# A nanobody against SpoVG

## The starting design

The target was septation protein SpoVG from an unclassified Rhizobium, and the binder was a 116-residue nanobody, numbered sequentially rather than by an antibody scheme.

Target sequence: MKVIHIQRVPAQPGKAIRALACFDLEFSADVRMFGLKLMAAPDGRRIVYAPSANGGRRLATFSPELSATIADIANSELERAKNSHGSNPRL

Starting design: QVQLQESGGGLVQAGGSLRLSCAASGNTSSIDYMGWYRQAPGKEREFVAGIFEGDTFYADSVKGRFTISRDNAKNTVYLQMNSLKPEDTAVYYCAAGEDPDEPSYWGQGTQVTVSS

A model of the two together, with the target as the first chain:
Amino acid sequence: MKVIHIQRVPAQPGKAIRALACFDLEFSADVRMFGLKLMAAPDGRRIVYAPSANGGRRLATFSPELSATIADIANSELERAKNSHGSNPRL
Amino acid sequence: QVQLQESGGGLVQAGGSLRLSCAASGNTSSIDYMGWYRQAPGKEREFVAGIFEGDTFYADSVKGRFTISRDNAKNTVYLQMNSLKPEDTAVYYCAAGEDPDEPSYWGQGTQVTVSS
């Protein structure tokens, strides 16, 4: 699995559970997923969830183990992008 | 279009337990997140516990004492509150939405009072 593209989400002060980034994922050679979100939980965990359709239906769900694995990959890529040429959506 | 109704609040002695319930009604098919928030007088509303797609999350101040759970068949979330402290005294609000960072629906709140 590898990140195709990642974009940092603007900070939302005061939220206990908050979005950190939106990203696209090559899950395997046969599967690409788009519009995934990386979230920070107040206990320090990172989770990943898929977008919802208009009307609120979640387009995919992940087991807790898979969500954690994808979150680690996305968080590592977010730190790499920040260090090399960090994106700021306000620029 | 979604209504949330809390119940189970009340007066309890320190060290005691309460179980809060929040029933969601209306068009609930898009509700992936449910959570509990609390507000003491003169303080900002704070996160207590949340459940999103089967994952549970807790504020540090309640971890190990409170347990959130959800009955998907009843569209109901529960907060089991054990080892209650006077500092837990607040109005407890249920919240729900599609995404955990932006709850769209809020209950009216239920008072929890913990006496020493």

The binder's Phe47, Phe52, Phe57 and Pro100 covered a largely hydrophobic target surface that included Ile17, Ala41, Ile47 and Tyr49. Around it, acidic binder residues paired with the target's Lys15, Arg45 and Arg58.

All structures and binding effects described here were computed, not measured. Each design was built from and compared with the best so far, called the reference.

## CDR2 and the target's arginines

If S30G+D55N was introduced, binding was predicted to improve. Gly30 kept little of serine's contact with target Gly56, while Asn55 traded a salt bridge to target Arg45 for packing on Ile47. The bridge seemed dispensable, though neither change could be credited alone. Both were carried forward.

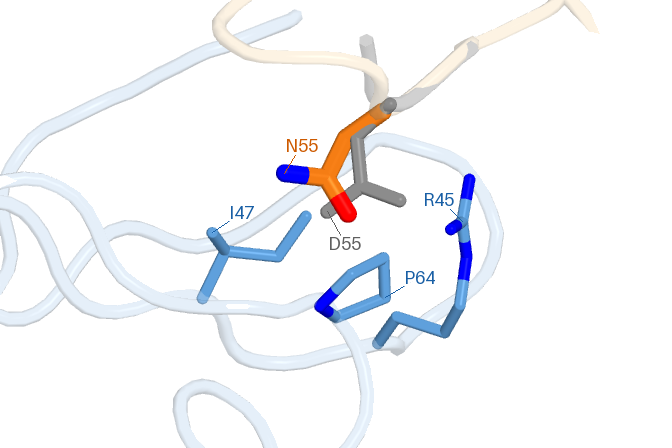
D55N beside target Arg45, Ile47 and Pro64, with the old side chain gray, the new one orange and the target blue. Here and below, any dashes link polar atoms that lie close in one sampled model; the description keeps to bonds found in a majority of the models.

The E53L variant was compared with the reference, and its predicted binding was better. Glu53 had paired with target Arg58 and rested on Thr61, whereas Leu53 only grazed Arg58. With binder Asp32 and Asp99 already engaging that arginine, another acid may have been surplus. This became the reference.

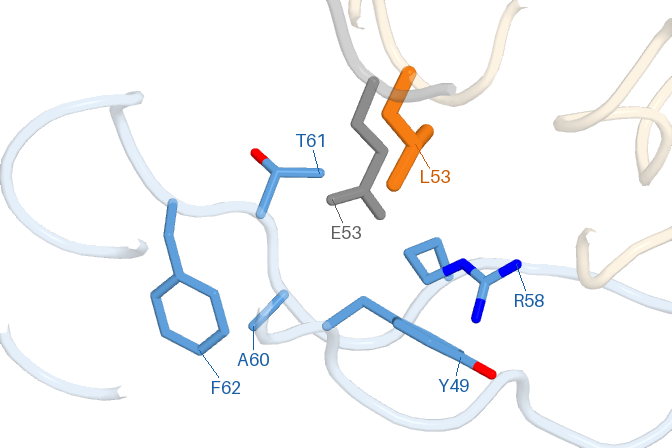
E53L with target Tyr49, Arg58 and Thr61.

## CDR1, CDR3 and the surface around target Tyr49

With D32P+D101T, the modeled binder appeared to hold the target much less tightly. Pro32 lay against target Arg58 but could not replace the aspartate's salt bridge. Thr101 kept the backbone hydrogen bond to target Lys15 and added packing on Ile17 and Arg18, while binder Asp99 lost target Lys37 and Tyr49. The missing salt bridges were a plausible cause.

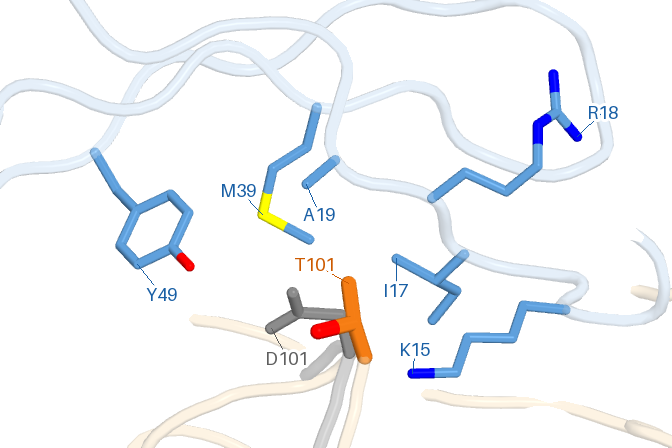
D101T with target Lys15, Ile17 and Arg18.

Modeling G30S+D99G suggested impaired binding. Ser30 regained its contact with target Gly56, but Gly99 gave up salt bridges to target Lys37 and Arg58 and most of the packing on Tyr49. Removing such a well-connected side chain was the likelier cost.

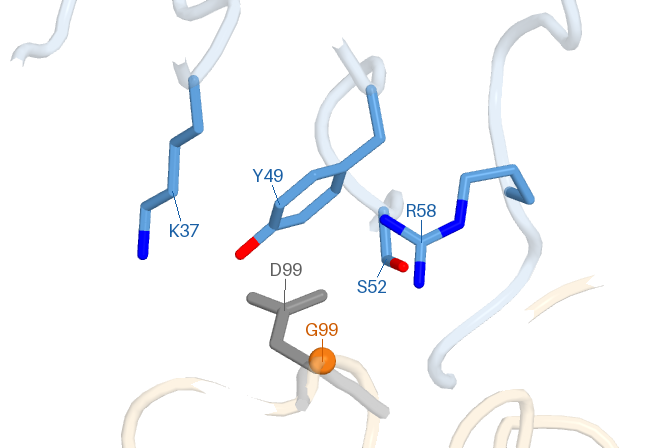
D99G with target Lys37, Tyr49 and Arg58.

The computed verdict on D32E+Y33T was much weaker binding. Glu32 preserved the salt bridge to target Arg58, but the small Thr33 made no stable contact where tyrosine had covered target Ile17. This pointed to the lost ring, although the longer acid may also have fitted poorly.

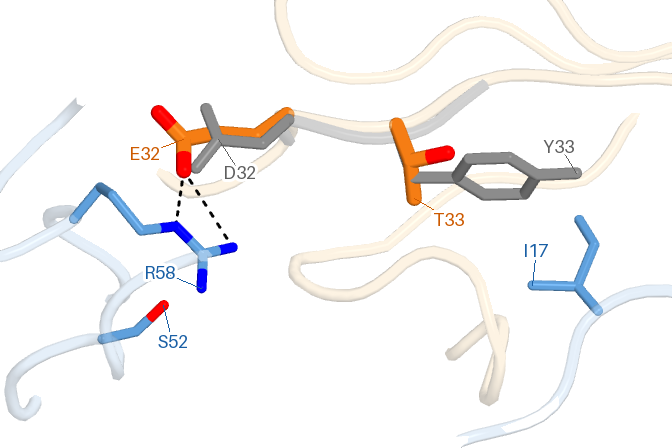
D32E+Y33T with target Ile17 and Arg58.

If S29G+F52L was introduced, binding was expected to weaken greatly. Binder position 29 hardly reached the target either way. Phe52 had spanned target Tyr49 and Arg58, but Leu52 met only Tyr49. A flat aromatic face probably suited those two side chains better than a branched one.

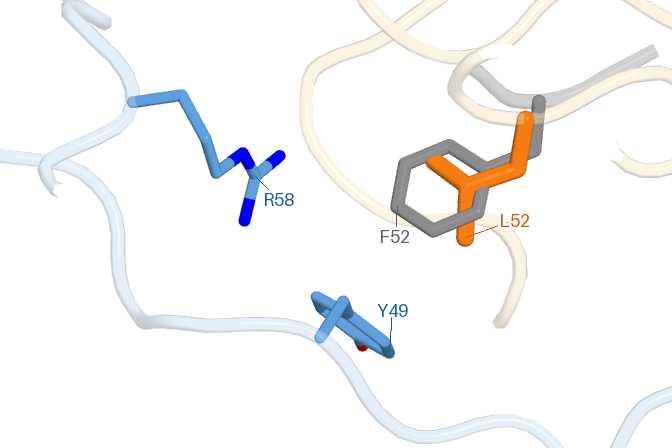
F52L with target Tyr49 and Arg58.

## CDR2 along target Ile47

Set against the reference, N55Y was predicted to bind better. Tyr55 still packed on target Ile47 and added a hydrogen bond to Ser67 in the nearby helix, while binder Phe52 gained contact with target Met39. A long ring with a polar tip apparently served both the strand and the helix. The change was kept.

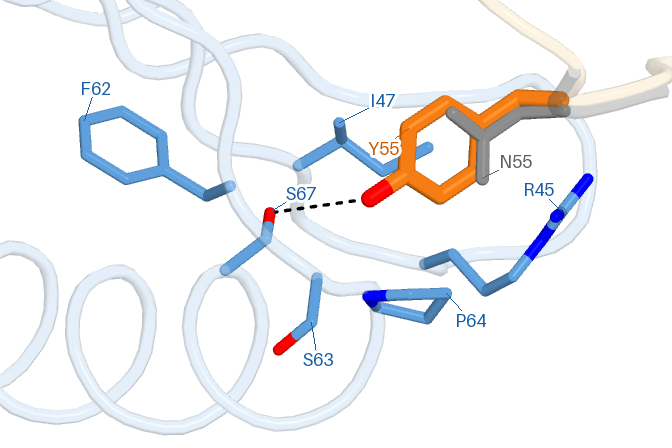
N55Y with target Ile47, Pro64 and Ser67.

With F57Y, the binder appeared far less tightly bound in the prediction. Phe57 had nestled among target Ile17, Met39, Ala41, Pro42, Arg45 and Ile47, and Tyr57 lost Ile17, Met39 and Arg45. This mostly nonpolar site probably had neither room nor a partner for the hydroxyl.

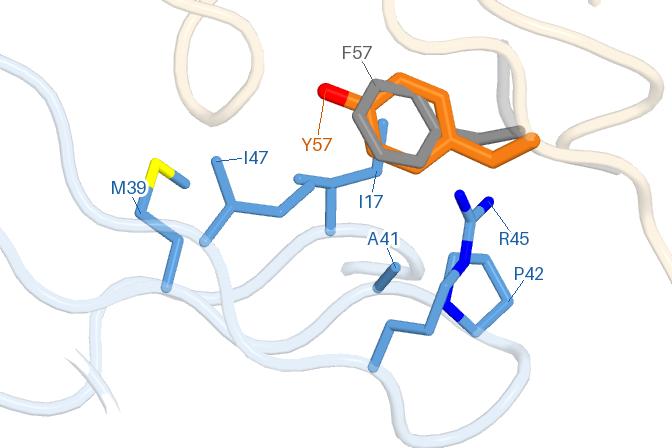
F57Y with target Ile17, Met39, Ala41 and Ile47.

When F57H+P100R was modeled, binding appeared severely impaired. The complex could not be placed reliably, so the new contacts were unknown. Binder Phe57 and Pro100 had both covered target Ile17 and Met39, and polar or charged replacements plausibly suited that surface badly.

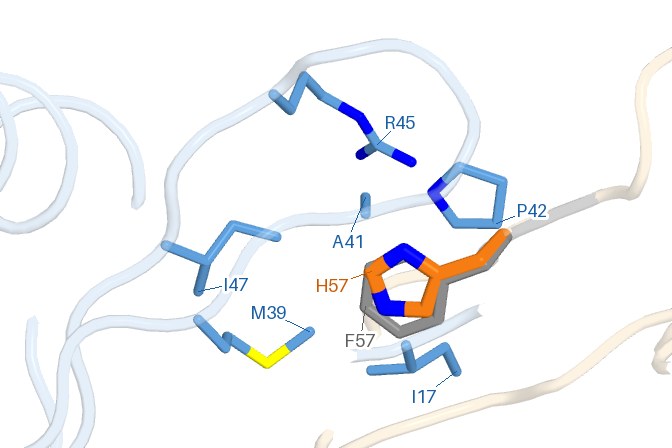
F57H, laid onto the reference's pose, with target Ile17, Met39 and Ile47.

## The CDR3 tip and the CDR2 rim

For D101P, the predicted verdict was much worse binding. Pro101 touched target Ile17, but the backbone hydrogen bond to Lys15 disappeared, as did the bond from binder Tyr55 to target Ser67. Such a distant effect suggested that proline's rigid backbone had shifted the binder's seating.

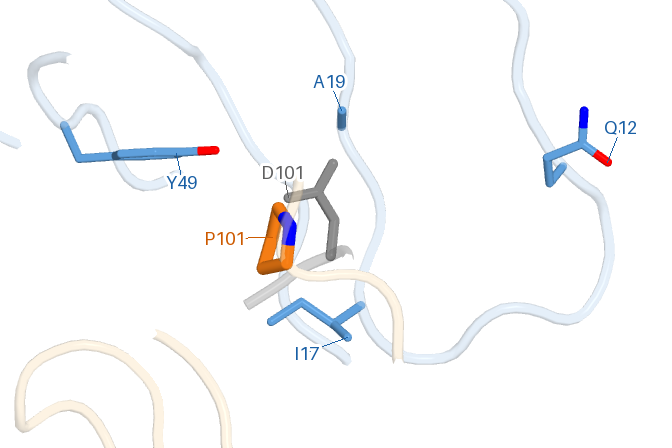
D101P with target Ile17, Ala19 and Tyr49.

If Y55E+D99E was introduced, binding was predicted to weaken. Glu55 restored the salt bridge to target Arg45 but surrendered Ile47 and Ser67. Glu99 held target Lys37 and hydrogen-bonded to Tyr49, yet lost Arg58. Either exchange could have been responsible.

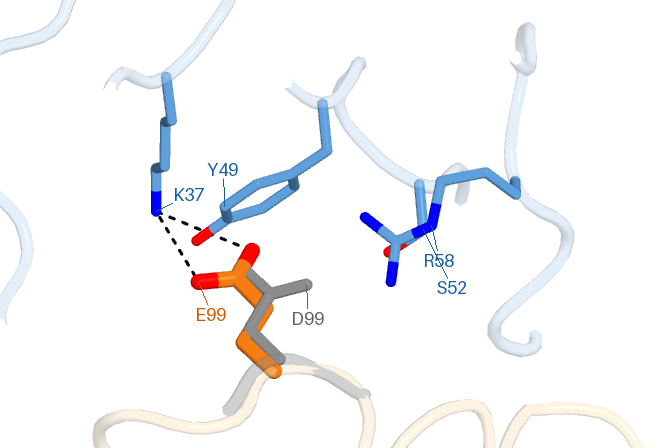
D99E with target Lys37, Tyr49 and Arg58.

The Y55L+Y58R variant was judged a weaker binder than the reference in the calculation. Leu55 packed on target Ile47 but could not hydrogen-bond to Ser67, and binder position 58 merely brushed target Pro42 before and after. Hydrophobic contact alone seemed not to replace the tyrosine, though the added positive charge may have contributed.

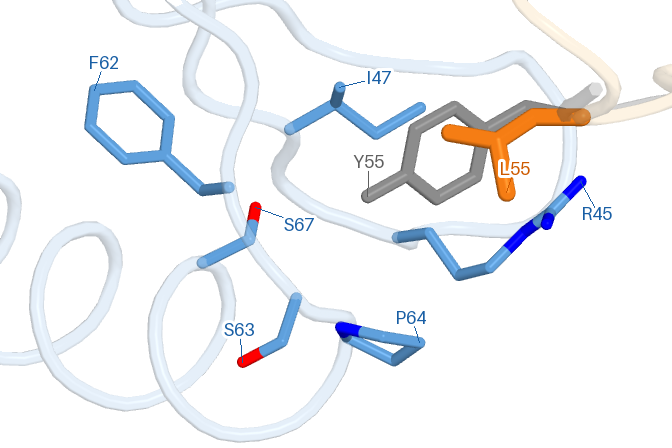
Y55L with target Ile47 and Ser67.

With D101N+E102Y, the binder was predicted to hold the target about as tightly as before. Asn101 retained the backbone hydrogen bond to target Lys15, and Tyr102, like the glutamate, only skimmed Gln12 and Lys15. Neither negative charge looked essential, and the reference stayed unchanged.

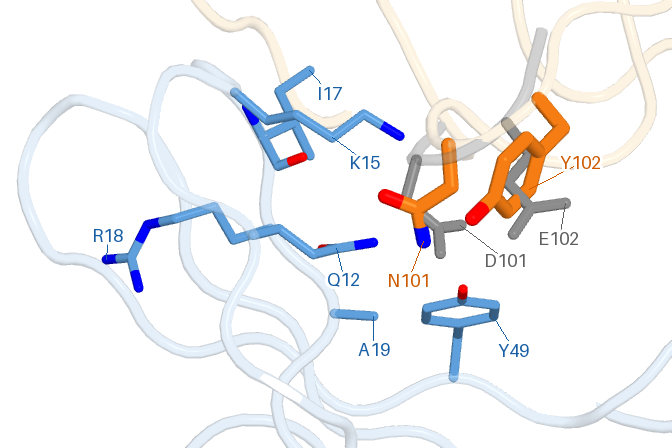
D101N+E102Y with target Gln12, Lys15 and Ile17.

Modeling S29R+D101F indicated enhanced binding. Arg29, like serine, scarcely met target Gly55. Phe101 gave up the backbone bond to target Lys15 but spread across Ile17, Arg18, Ala19, Met39 and Tyr49. Binder Asp99 lost its bridge to target Lys37 and gained a hydrogen bond to Tyr49. The broader hydrophobic coverage was the likelier benefit, and both changes entered the reference.

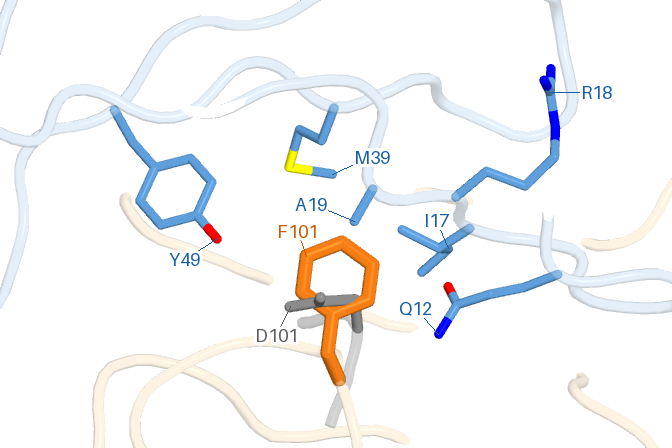
D101F with target Ile17, Ala19, Met39 and Tyr49.

## CDR2 contacts and the CDR3 backbone

The computed verdict on Y55D was far weaker binding. Asp55 still touched target Ile47 but lost the bond to Ser67, and the starting design's bridge to Arg45 did not return. A short, unpaired acid beside a hydrophobic residue was probably a poor substitute for the ring.

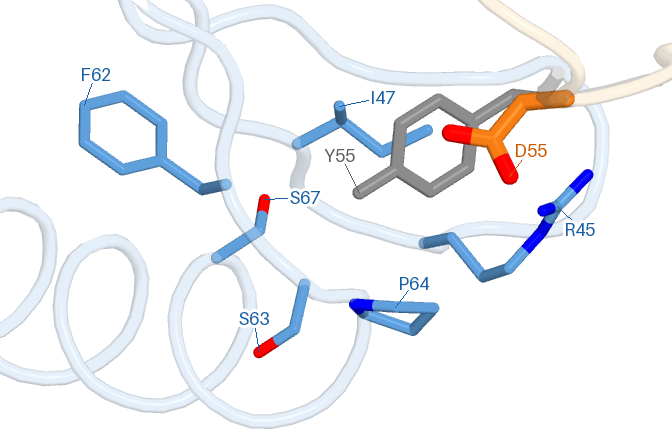
Y55D with target Arg45, Ile47 and Ser67.

If F57V+E98Q was introduced, binding was expected to weaken. Val57 kept target Ile17 and Ala41 but fell short of Met39, Pro42 and Ile47. Gln98 preserved the backbone hydrogen bond to target Arg58, so underfilling at binder position 57 was the more evident explanation.

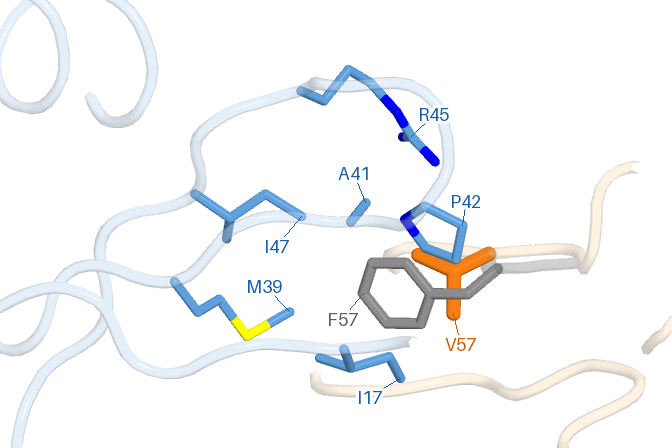
F57V with target Ile17, Met39, Ala41, Pro42 and Ile47.

## What the target wants

The best design carried S29R+S30G+E53L+D55Y+D101F. It was predicted to bind far better than the start, with a confidently modeled interface.

Final design: QVQLQESGGGLVQAGGSLRLSCAASGNTRGIDYMGWYRQAPGKEREFVAGIFLGYTFYADSVKGRFTISRDNAKNTVYLQMNSLKPEDTAVYYCAAGEDPFEPSYWGQGTQVTVSS

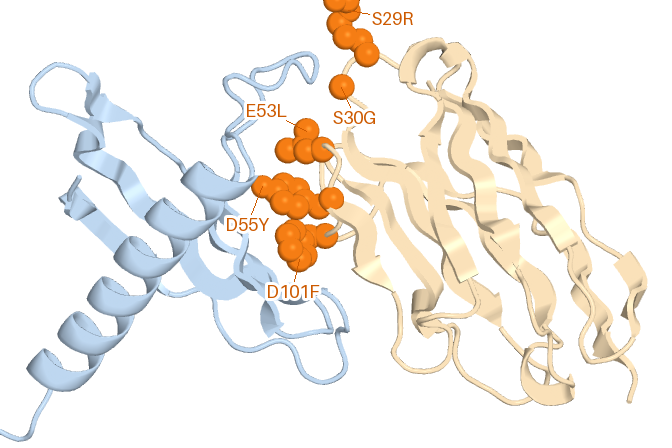
The final complex, with the target pale blue, the binder pale orange and side chains that differ from the start as orange spheres.

The predictions favored aromatic coverage of the target's Ile17, Met39, Ile47 and Tyr49. Binder position 57 needed phenylalanine, with even an added hydroxyl proving costly. Position 55 did best with tyrosine, which packed on target Ile47 and bonded to Ser67. Paired changes also supported phenylalanine at binder positions 52 and 101, and keeping Tyr33 and Pro100.

Charge helped selectively. The best design retained Asp32 against target Arg58 and Asp99 against target Tyr49, but leucine was preferred to glutamate at binder position 53, and a salt bridge to target Arg45 was unnecessary. The predictions argued against acids at binder position 55, proline at 101, and smaller or more polar side chains over the hydrophobic center.